The target is a DUF2605 domain-containing protein from an unclassified Spirulina, and the sequence used here may be just one domain of it. The binding site lay mainly on helices, where charged and polar side chains surrounded a hydrophobic patch. The binder was a 114-residue nanobody.

Target sequence: MRSPEPSELVPALLEPLLDDFLYWFGQSIDRLETAPLAFMDAAEQQQLLQSIQTAVQEVRSAKALLQATGVGVAPETLATWHHWVMQGWHVAQQQRSAESASGDDNIQQQ

Starting nanobody: QVQLVESGGGLVQVGGSLRLSCVVSGSTFDVLLIGWYRQAPGKRREMVADIRFRDRIRYAGSVKGRFTISRDNAKKTSYLQMNNVKPEDTGVYYCRLLDAVTYWGQGTQVTVSS

In silico complex, binder last:
């Protein structure tokens, strides 16, 4: 039985997870591209941006392979993508903390 | 090669309406964000509206309730319906597409006149 049927558990669970990665990676890329973040070194910000952009391409390839063949994703690969999601969330948290501590409205003009 | 082509700009009277289109080629249109930005003379480019992954829509406060963003996946086109336009809506309107990196169109001029 080919995997895209609604009753096939692995593809039915994995594809929404891949879409969740893409959702949060998009949020992070938008944040990191908009302006230099005062709490990050510029080179560090650029490196994080490039890492997440690479992860987007990897997730898209994995999604295409899943849809075409039903082949899943290795747990260590999912863990790597989860790490990048967490890094993006950490940046968002740092941005909120910097806004609260300084009352700086320059962050709102992005 | 990814290309974004905006159209539908022009002269519109205060209180009038205008519909902008952005046609995308060289892409699957399965993107993280498709949106509209604008730039008035002497000002920074600012976000107007976007459609994010999972069809979450965001509007700038200055256009909420007046502008509507939409997309047609079959035509690989994004639309910006501008209603009840104001003089401050004058500027060059740019289409943005975020895949893994951002692509910009060349822009279409919107001029609001009394």

Residues are numbered sequentially along each chain, without a special antibody scheme. The hydrophobic patch included the target's L22, Y23, I29 and V56, with acidic D19, D30 and E33 and basic R60 and K63 around it. Both chains had an aspartate at position 30.

Each round made one substitution in the parent sequence, meaning the best design up to that point. All structures and binding effects described here are computed estimates, and only experiments could confirm them.

## Round 1: D99S

Replacing D99 in the nanobody's CDR3 with serine left the modelled interface about as good as before. The aspartate had formed a salt bridge with the target's R60, whereas serine engaged the same arginine through a backbone hydrogen bond. That suggested the charge pair was dispensable, at least with another polar contact in its place. The parent sequence kept D99.

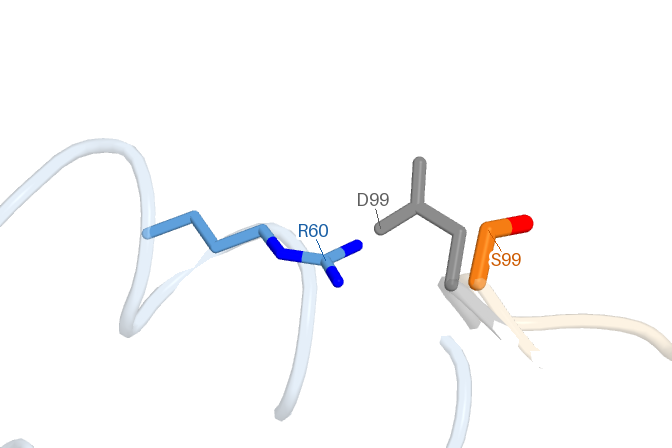
D99S beside the target's R60, with the old side chain in gray, the new one in orange and target residues in blue. These views use one predicted model apiece and draw its polar contacts as dashes; a bond that most other predictions lack is treated as absent in the text.

## Round 2: L98R

L98R, one position earlier in CDR3, was expected to reduce affinity sharply. Leucine had rested against the target's I29, a pairing of hydrophobic side chains. With arginine, no reliable binding arrangement emerged. Although acidic target residues lay nearby, a long, charged side chain was probably a poor substitute in this nonpolar spot. Leucine stayed.

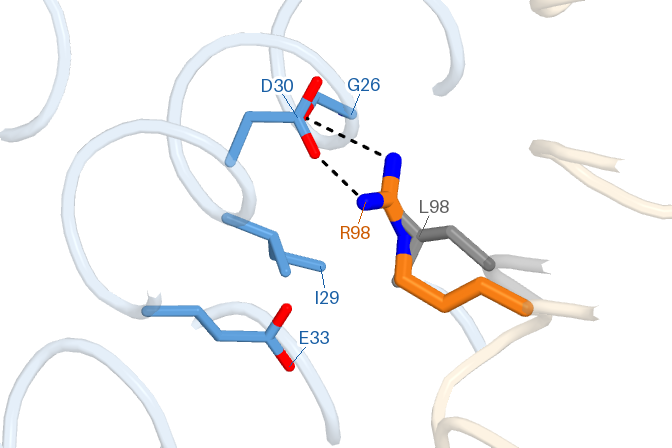
L98R with the target's G26, I29, D30 and E33.

## Round 3: D30Q

Changing the nanobody's own D30, in CDR1, to glutamine made little difference to predicted affinity. The aspartate residue had made a backbone hydrogen bond with the target's R60, while glutamine only grazed that arginine. Neither the bond nor the negative charge appeared to contribute much, and the substitution was not carried forward.

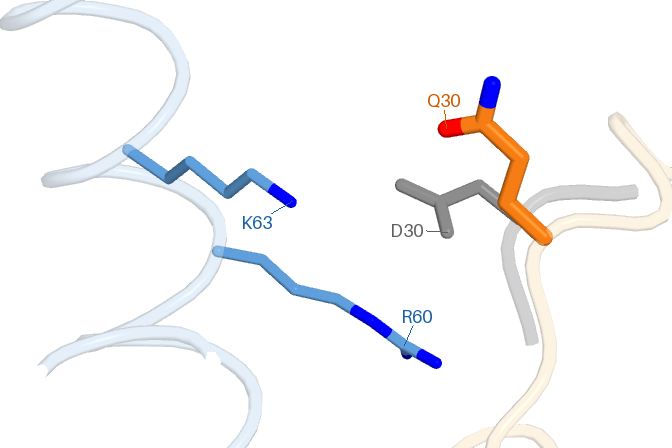
The nanobody's D30Q substitution near the target's R60 and K63.

## Round 4: R96Y

The modelled interface deteriorated severely when R96 in CDR3 became tyrosine. Arginine had formed salt bridges with the target's D30 and E33, its broad, positively charged tip serving both carboxylates. Tyrosine can donate a hydrogen bond but carries no positive charge, and the variant could not be placed on the target with any certainty. It was discarded.

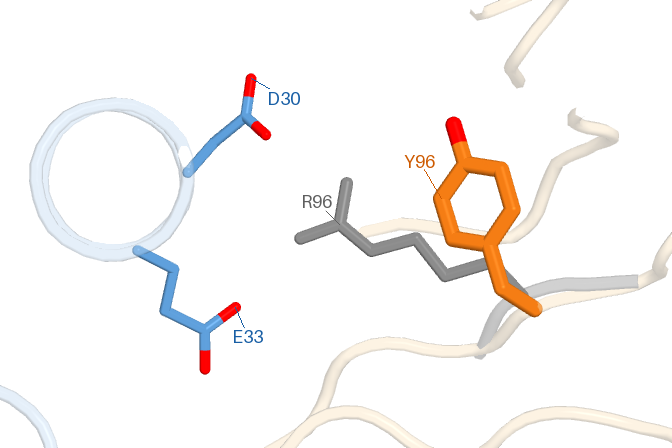
R96Y laid onto the earlier design's pose, with the target's D30 and E33.

## Round 5: R96L

Leucine at the same position, R96L, was also expected to cause a large drop in affinity. It offered neither charge nor side-chain hydrogen bonds to the target's D30 and E33, and the complex had no dependable geometry. Since leucine is smaller than tyrosine, the bulk of an aromatic ring was unlikely to explain both results. The parent sequence was unchanged.

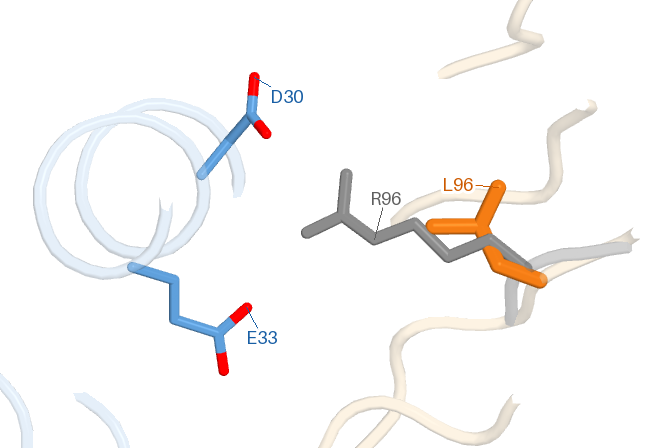
R96L superimposed on the earlier design's pose, beside the target's D30 and E33.

## Round 6: R96S

With R96S, the modelled interface again deteriorated badly. Serine is polar, but short and neutral, and the binding mode was once more unresolved. Aromatic, aliphatic and small polar replacements had now fared alike, which pointed to what they all lacked: a positive charge that could reach the target's D30 and E33. R96 was retained.

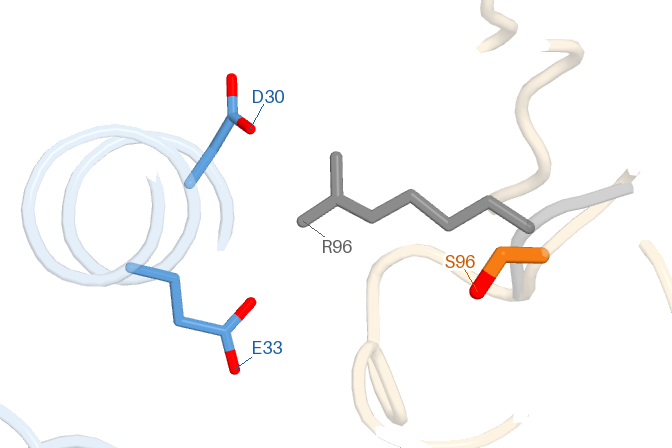
R96S placed on the earlier design's pose, alongside the target's D30 and E33.

## Round 7: L33I

L33I, in CDR1, improved the modelled interface. Leucine had only brushed the target's D30, whereas isoleucine sat firmly against it. The nanobody's R52 also gained close contact with the target's Q27, its hydrogen-bonding partner in the starting design.

Isoleucine has the same atoms as leucine but branches closer to the backbone, so the benefit probably came from a better fit of shape. This variant became the parent sequence.

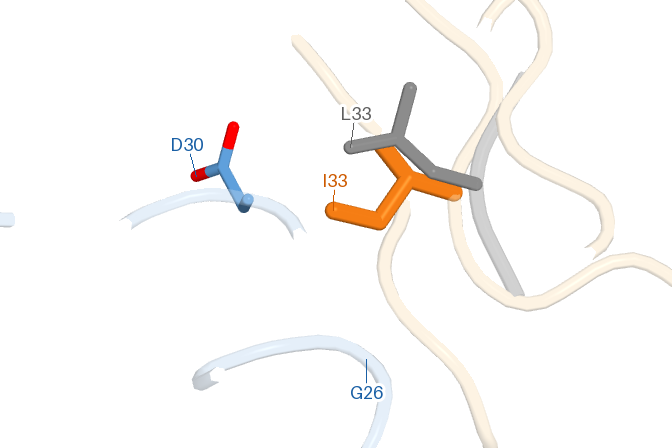
L33I next to the target's G26 and D30.

## Round 8: V101T

Predicted affinity held roughly steady after V101T in CDR3. Valine and threonine are similar in shape, and each made only glancing contact with the target's E33 and Q53, so the new hydroxyl gained no evident partner there. The salt bridge between the nanobody's D99 and the target's R60 disappeared with little apparent cost, echoing round 1. Valine remained.

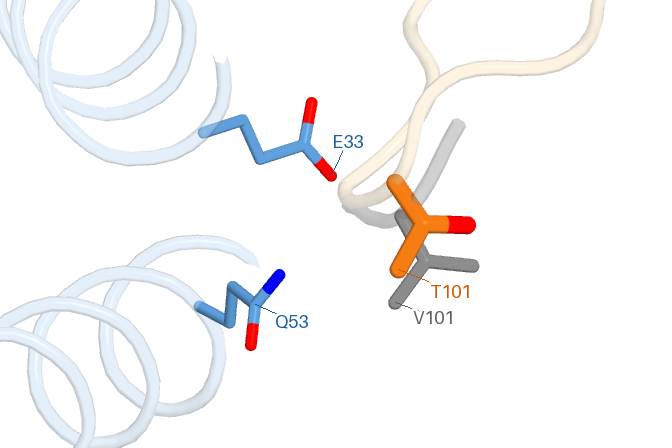
V101T with the target's E33 and Q53.

## Round 9: V31P

Proline in place of V31 in CDR1 was expected to enhance affinity. Both residues made only marginal contact with the target's R60, so the contacts did not explain the gain. Proline restricts the backbone and may have steadied the loop in a shape suited to binding, though that was only a possibility. V31P joined L33I in the parent sequence.

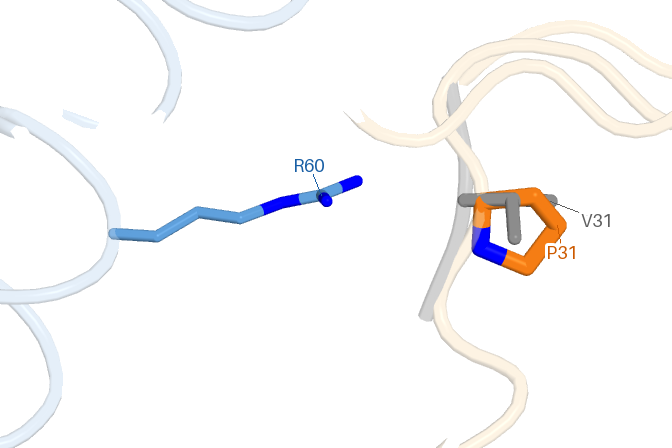
V31P near the target's R60.

## Round 10: V101T

Tried again with P31 now present, V101T brought no appreciable change to the modelled interface. Valine lightly touched the target's Q53, and threonine added an equally faint contact with E33. In both backgrounds, this position seemed too loosely engaged for a hydroxyl to matter. The substitution was again set aside.

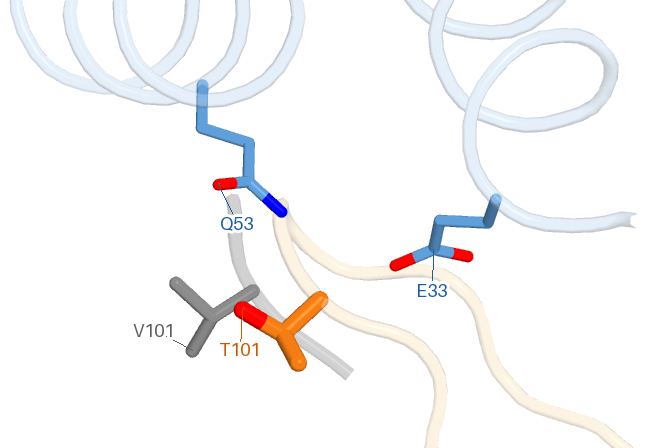
V101T in the P31 background, with the target's E33 and Q53.

## Round 11: R54H

R54H, in CDR2, was expected to leave affinity about the same. Arginine had formed a salt bridge with the target's D20. Histidine instead lay against the neighbouring D19 and made a hydrogen bond to it. The new contacts may have offset the lost charge pair, suggesting that this acidic stretch could be met in more than one way. The parent sequence kept arginine.

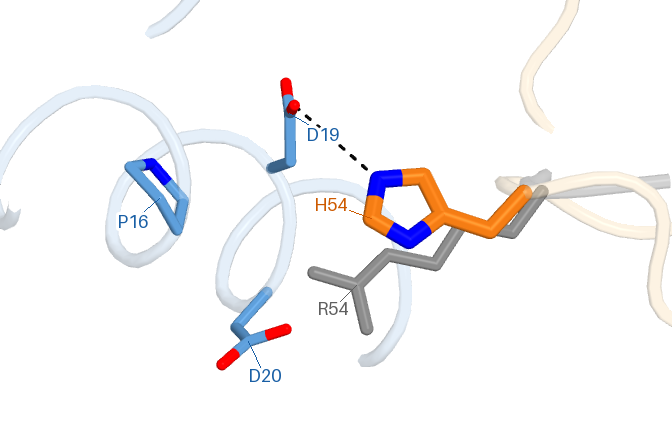
R54H with the target's P16, D19 and D20.

## Round 12: L32F

Enlarging L32 in CDR1 to phenylalanine made the modelled interface deteriorate substantially. Leucine had nestled against the target's L22, G26 and V56. The ring kept those contacts and extended to R60, and the nanobody's L98 gained contact with the target's D30.

Other interactions were lost, however. The nanobody's R52 no longer lay snugly against the target's Q27, its R58 lost a salt bridge to the target's D30, and its D99 lost a backbone hydrogen bond to R60. The ring was probably too large for the space over G26 and shifted the surrounding loops. L32 was kept.

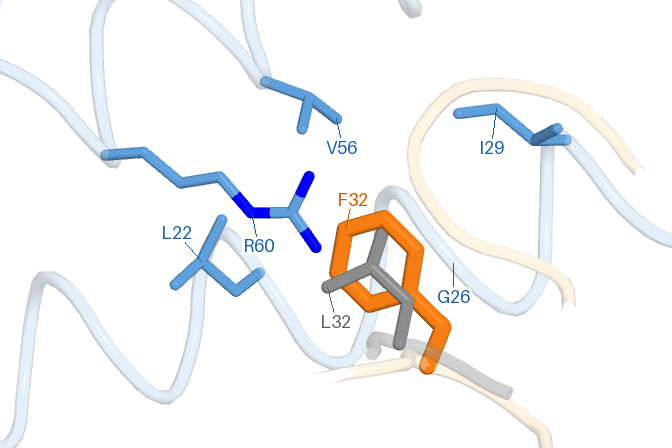
L32F among the target's L22, G26, I29, V56 and R60.

## Round 13: L98Y

A steep fall in affinity was predicted for L98Y in CDR3. Leucine's contact with the target's I29 gave way to a complex with no trustworthy orientation. Tyrosine is uncharged, so the charge introduced in round 2 could not be the only thing this position disliked. Both replacements were larger and more polar than leucine, and either property might have mattered. The variant was dropped.

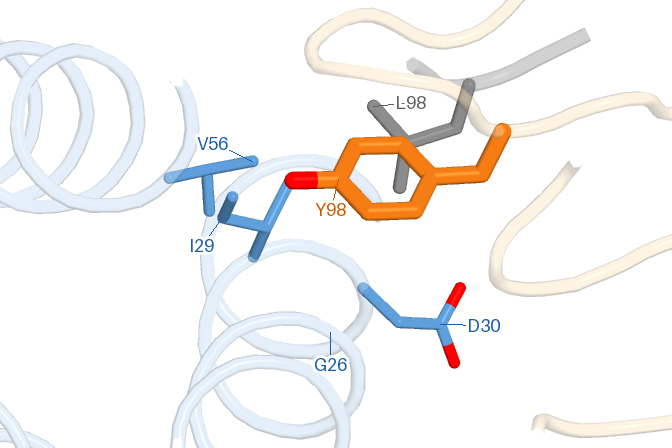
L98Y with the target's G26, I29, D30 and V56.

## Round 14: T102D

T102D, near the end of CDR3, was expected to reduce affinity greatly. Threonine had made a hydrogen bond with the target's E33. Aspartate removed the hydroxyl donor and would have brought a negative charge close to that glutamate, a plausible reason why no convincing complex was obtained. Threonine stayed in the parent sequence.

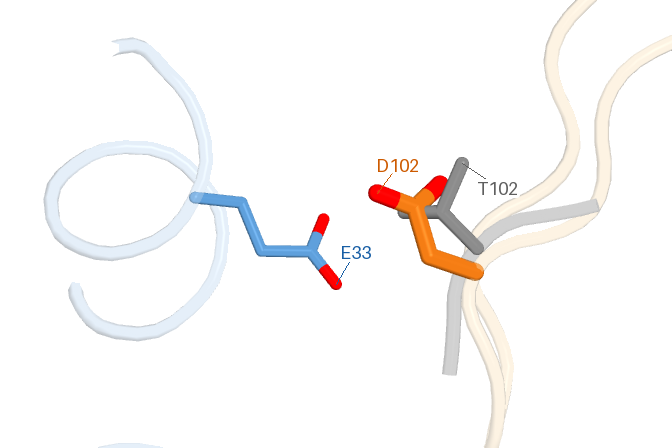
T102D overlaid on the earlier design's pose, with the target's E33.

## Round 15: T102K

The opposite charge, T102K, likewise caused a major deterioration of the modelled interface. Lysine could in principle pair with the target's E33, yet the nanobody's placement became uncertain. Repulsion from E33 therefore could not account for both substitutions. More likely, the position needed threonine's compact shape and a hydroxyl at the right distance, so T102 was retained.

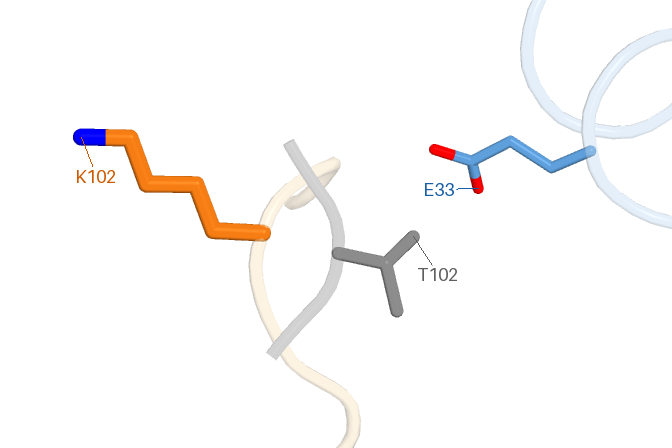
T102K beside the target's E33.

## Round 16: L98F

Phenylalanine at CDR3 position 98, L98F, was expected to reduce affinity by a wide margin. It preserved the hydrophobic character that had suited the target's I29, but still gave no credible bound arrangement. Arginine, tyrosine and phenylalanine all exceed leucine in size, making limited room the simplest shared explanation. Leucine again remained.

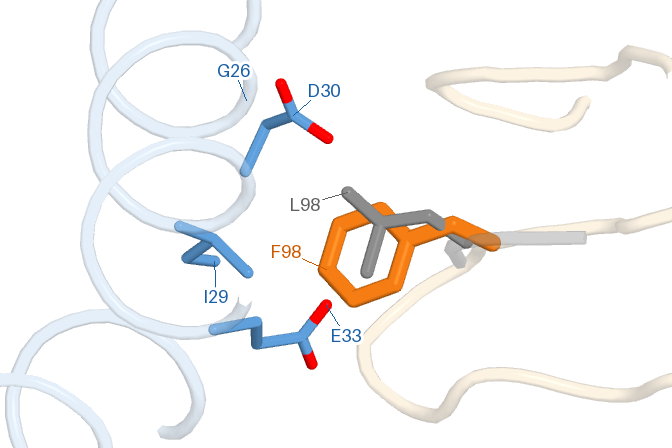
L98F with the target's G26, I29, D30 and E33.

## Round 17: F53Y

The modelled interface improved with F53Y in CDR2. Phenylalanine had lain against the target's D19, L22 and Y23. Tyrosine preserved all of that contact and added a hydrogen bond to the target's K63. The likely advantage was that the ring could keep its place while the new hydroxyl reached a polar partner. The substitution was carried forward.

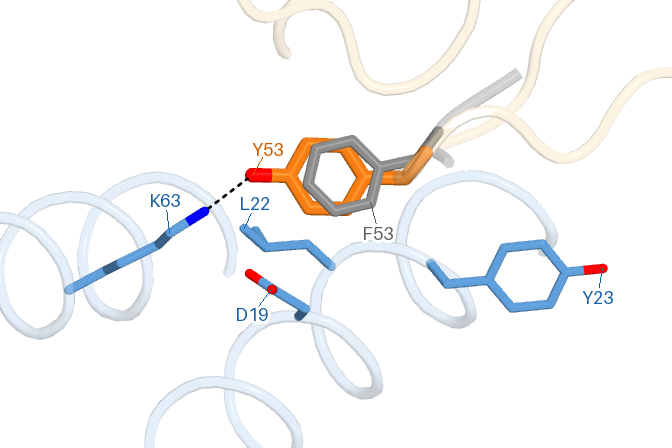
F53Y with the target's D19, L22, Y23 and K63.

## The resulting design

The best design overall combined V31P, L33I and F53Y. Its modelled interface was much better than that of the starting nanobody, and its binding arrangement was predicted with confidence.

Final nanobody: QVQLVESGGGLVQVGGSLRLSCVVSGSTFDPLIIGWYRQAPGKRREMVADIRYRDRIRYAGSVKGRFTISRDNAKKTSYLQMNNVKPEDTGVYYCRLLDAVTYWGQGTQVTVSS

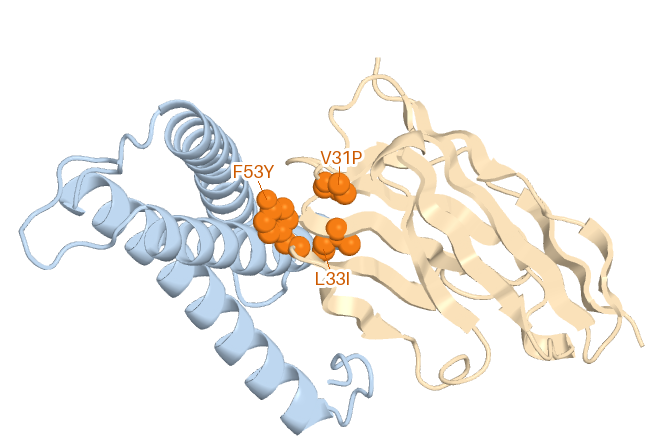
The whole final complex, with the target in pale blue, the nanobody in pale orange and the side chains that differed from the start as orange spheres.

Some charged contacts had changed along the way. In the final model, the target's D30 had a salt bridge with the nanobody's R52 rather than R58. The nanobody's R54 paired with the target's D19 instead of D20, while also lying close to the like-charged K63.

## What this target wants from a binder

The predictions favored a precise match to the target's acidic D30 and E33. That meant arginine at nanobody position 96 to bridge them and threonine at 102 to hydrogen bond with E33. Neutral replacements at 96 and either charge at 102 were changes to avoid.

On the hydrophobic patch, the models preferred leucine at nanobody position 32, against the target's L22, G26 and V56, and at 98, against I29. Every larger side chain tried at these positions was strongly disfavored. An aromatic ring suited position 53, with tyrosine best able to cover the target's L22 and Y23 while reaching K63.

In CDR1, the predictions also favored isoleucine at 33 and proline at 31. Nanobody positions 30, 54, 99 and 101 tolerated the substitutions tried without benefiting. Overall, the predicted gains came from modest changes in shape or hydrogen bonding that left R96, T102, L32 and L98 in place.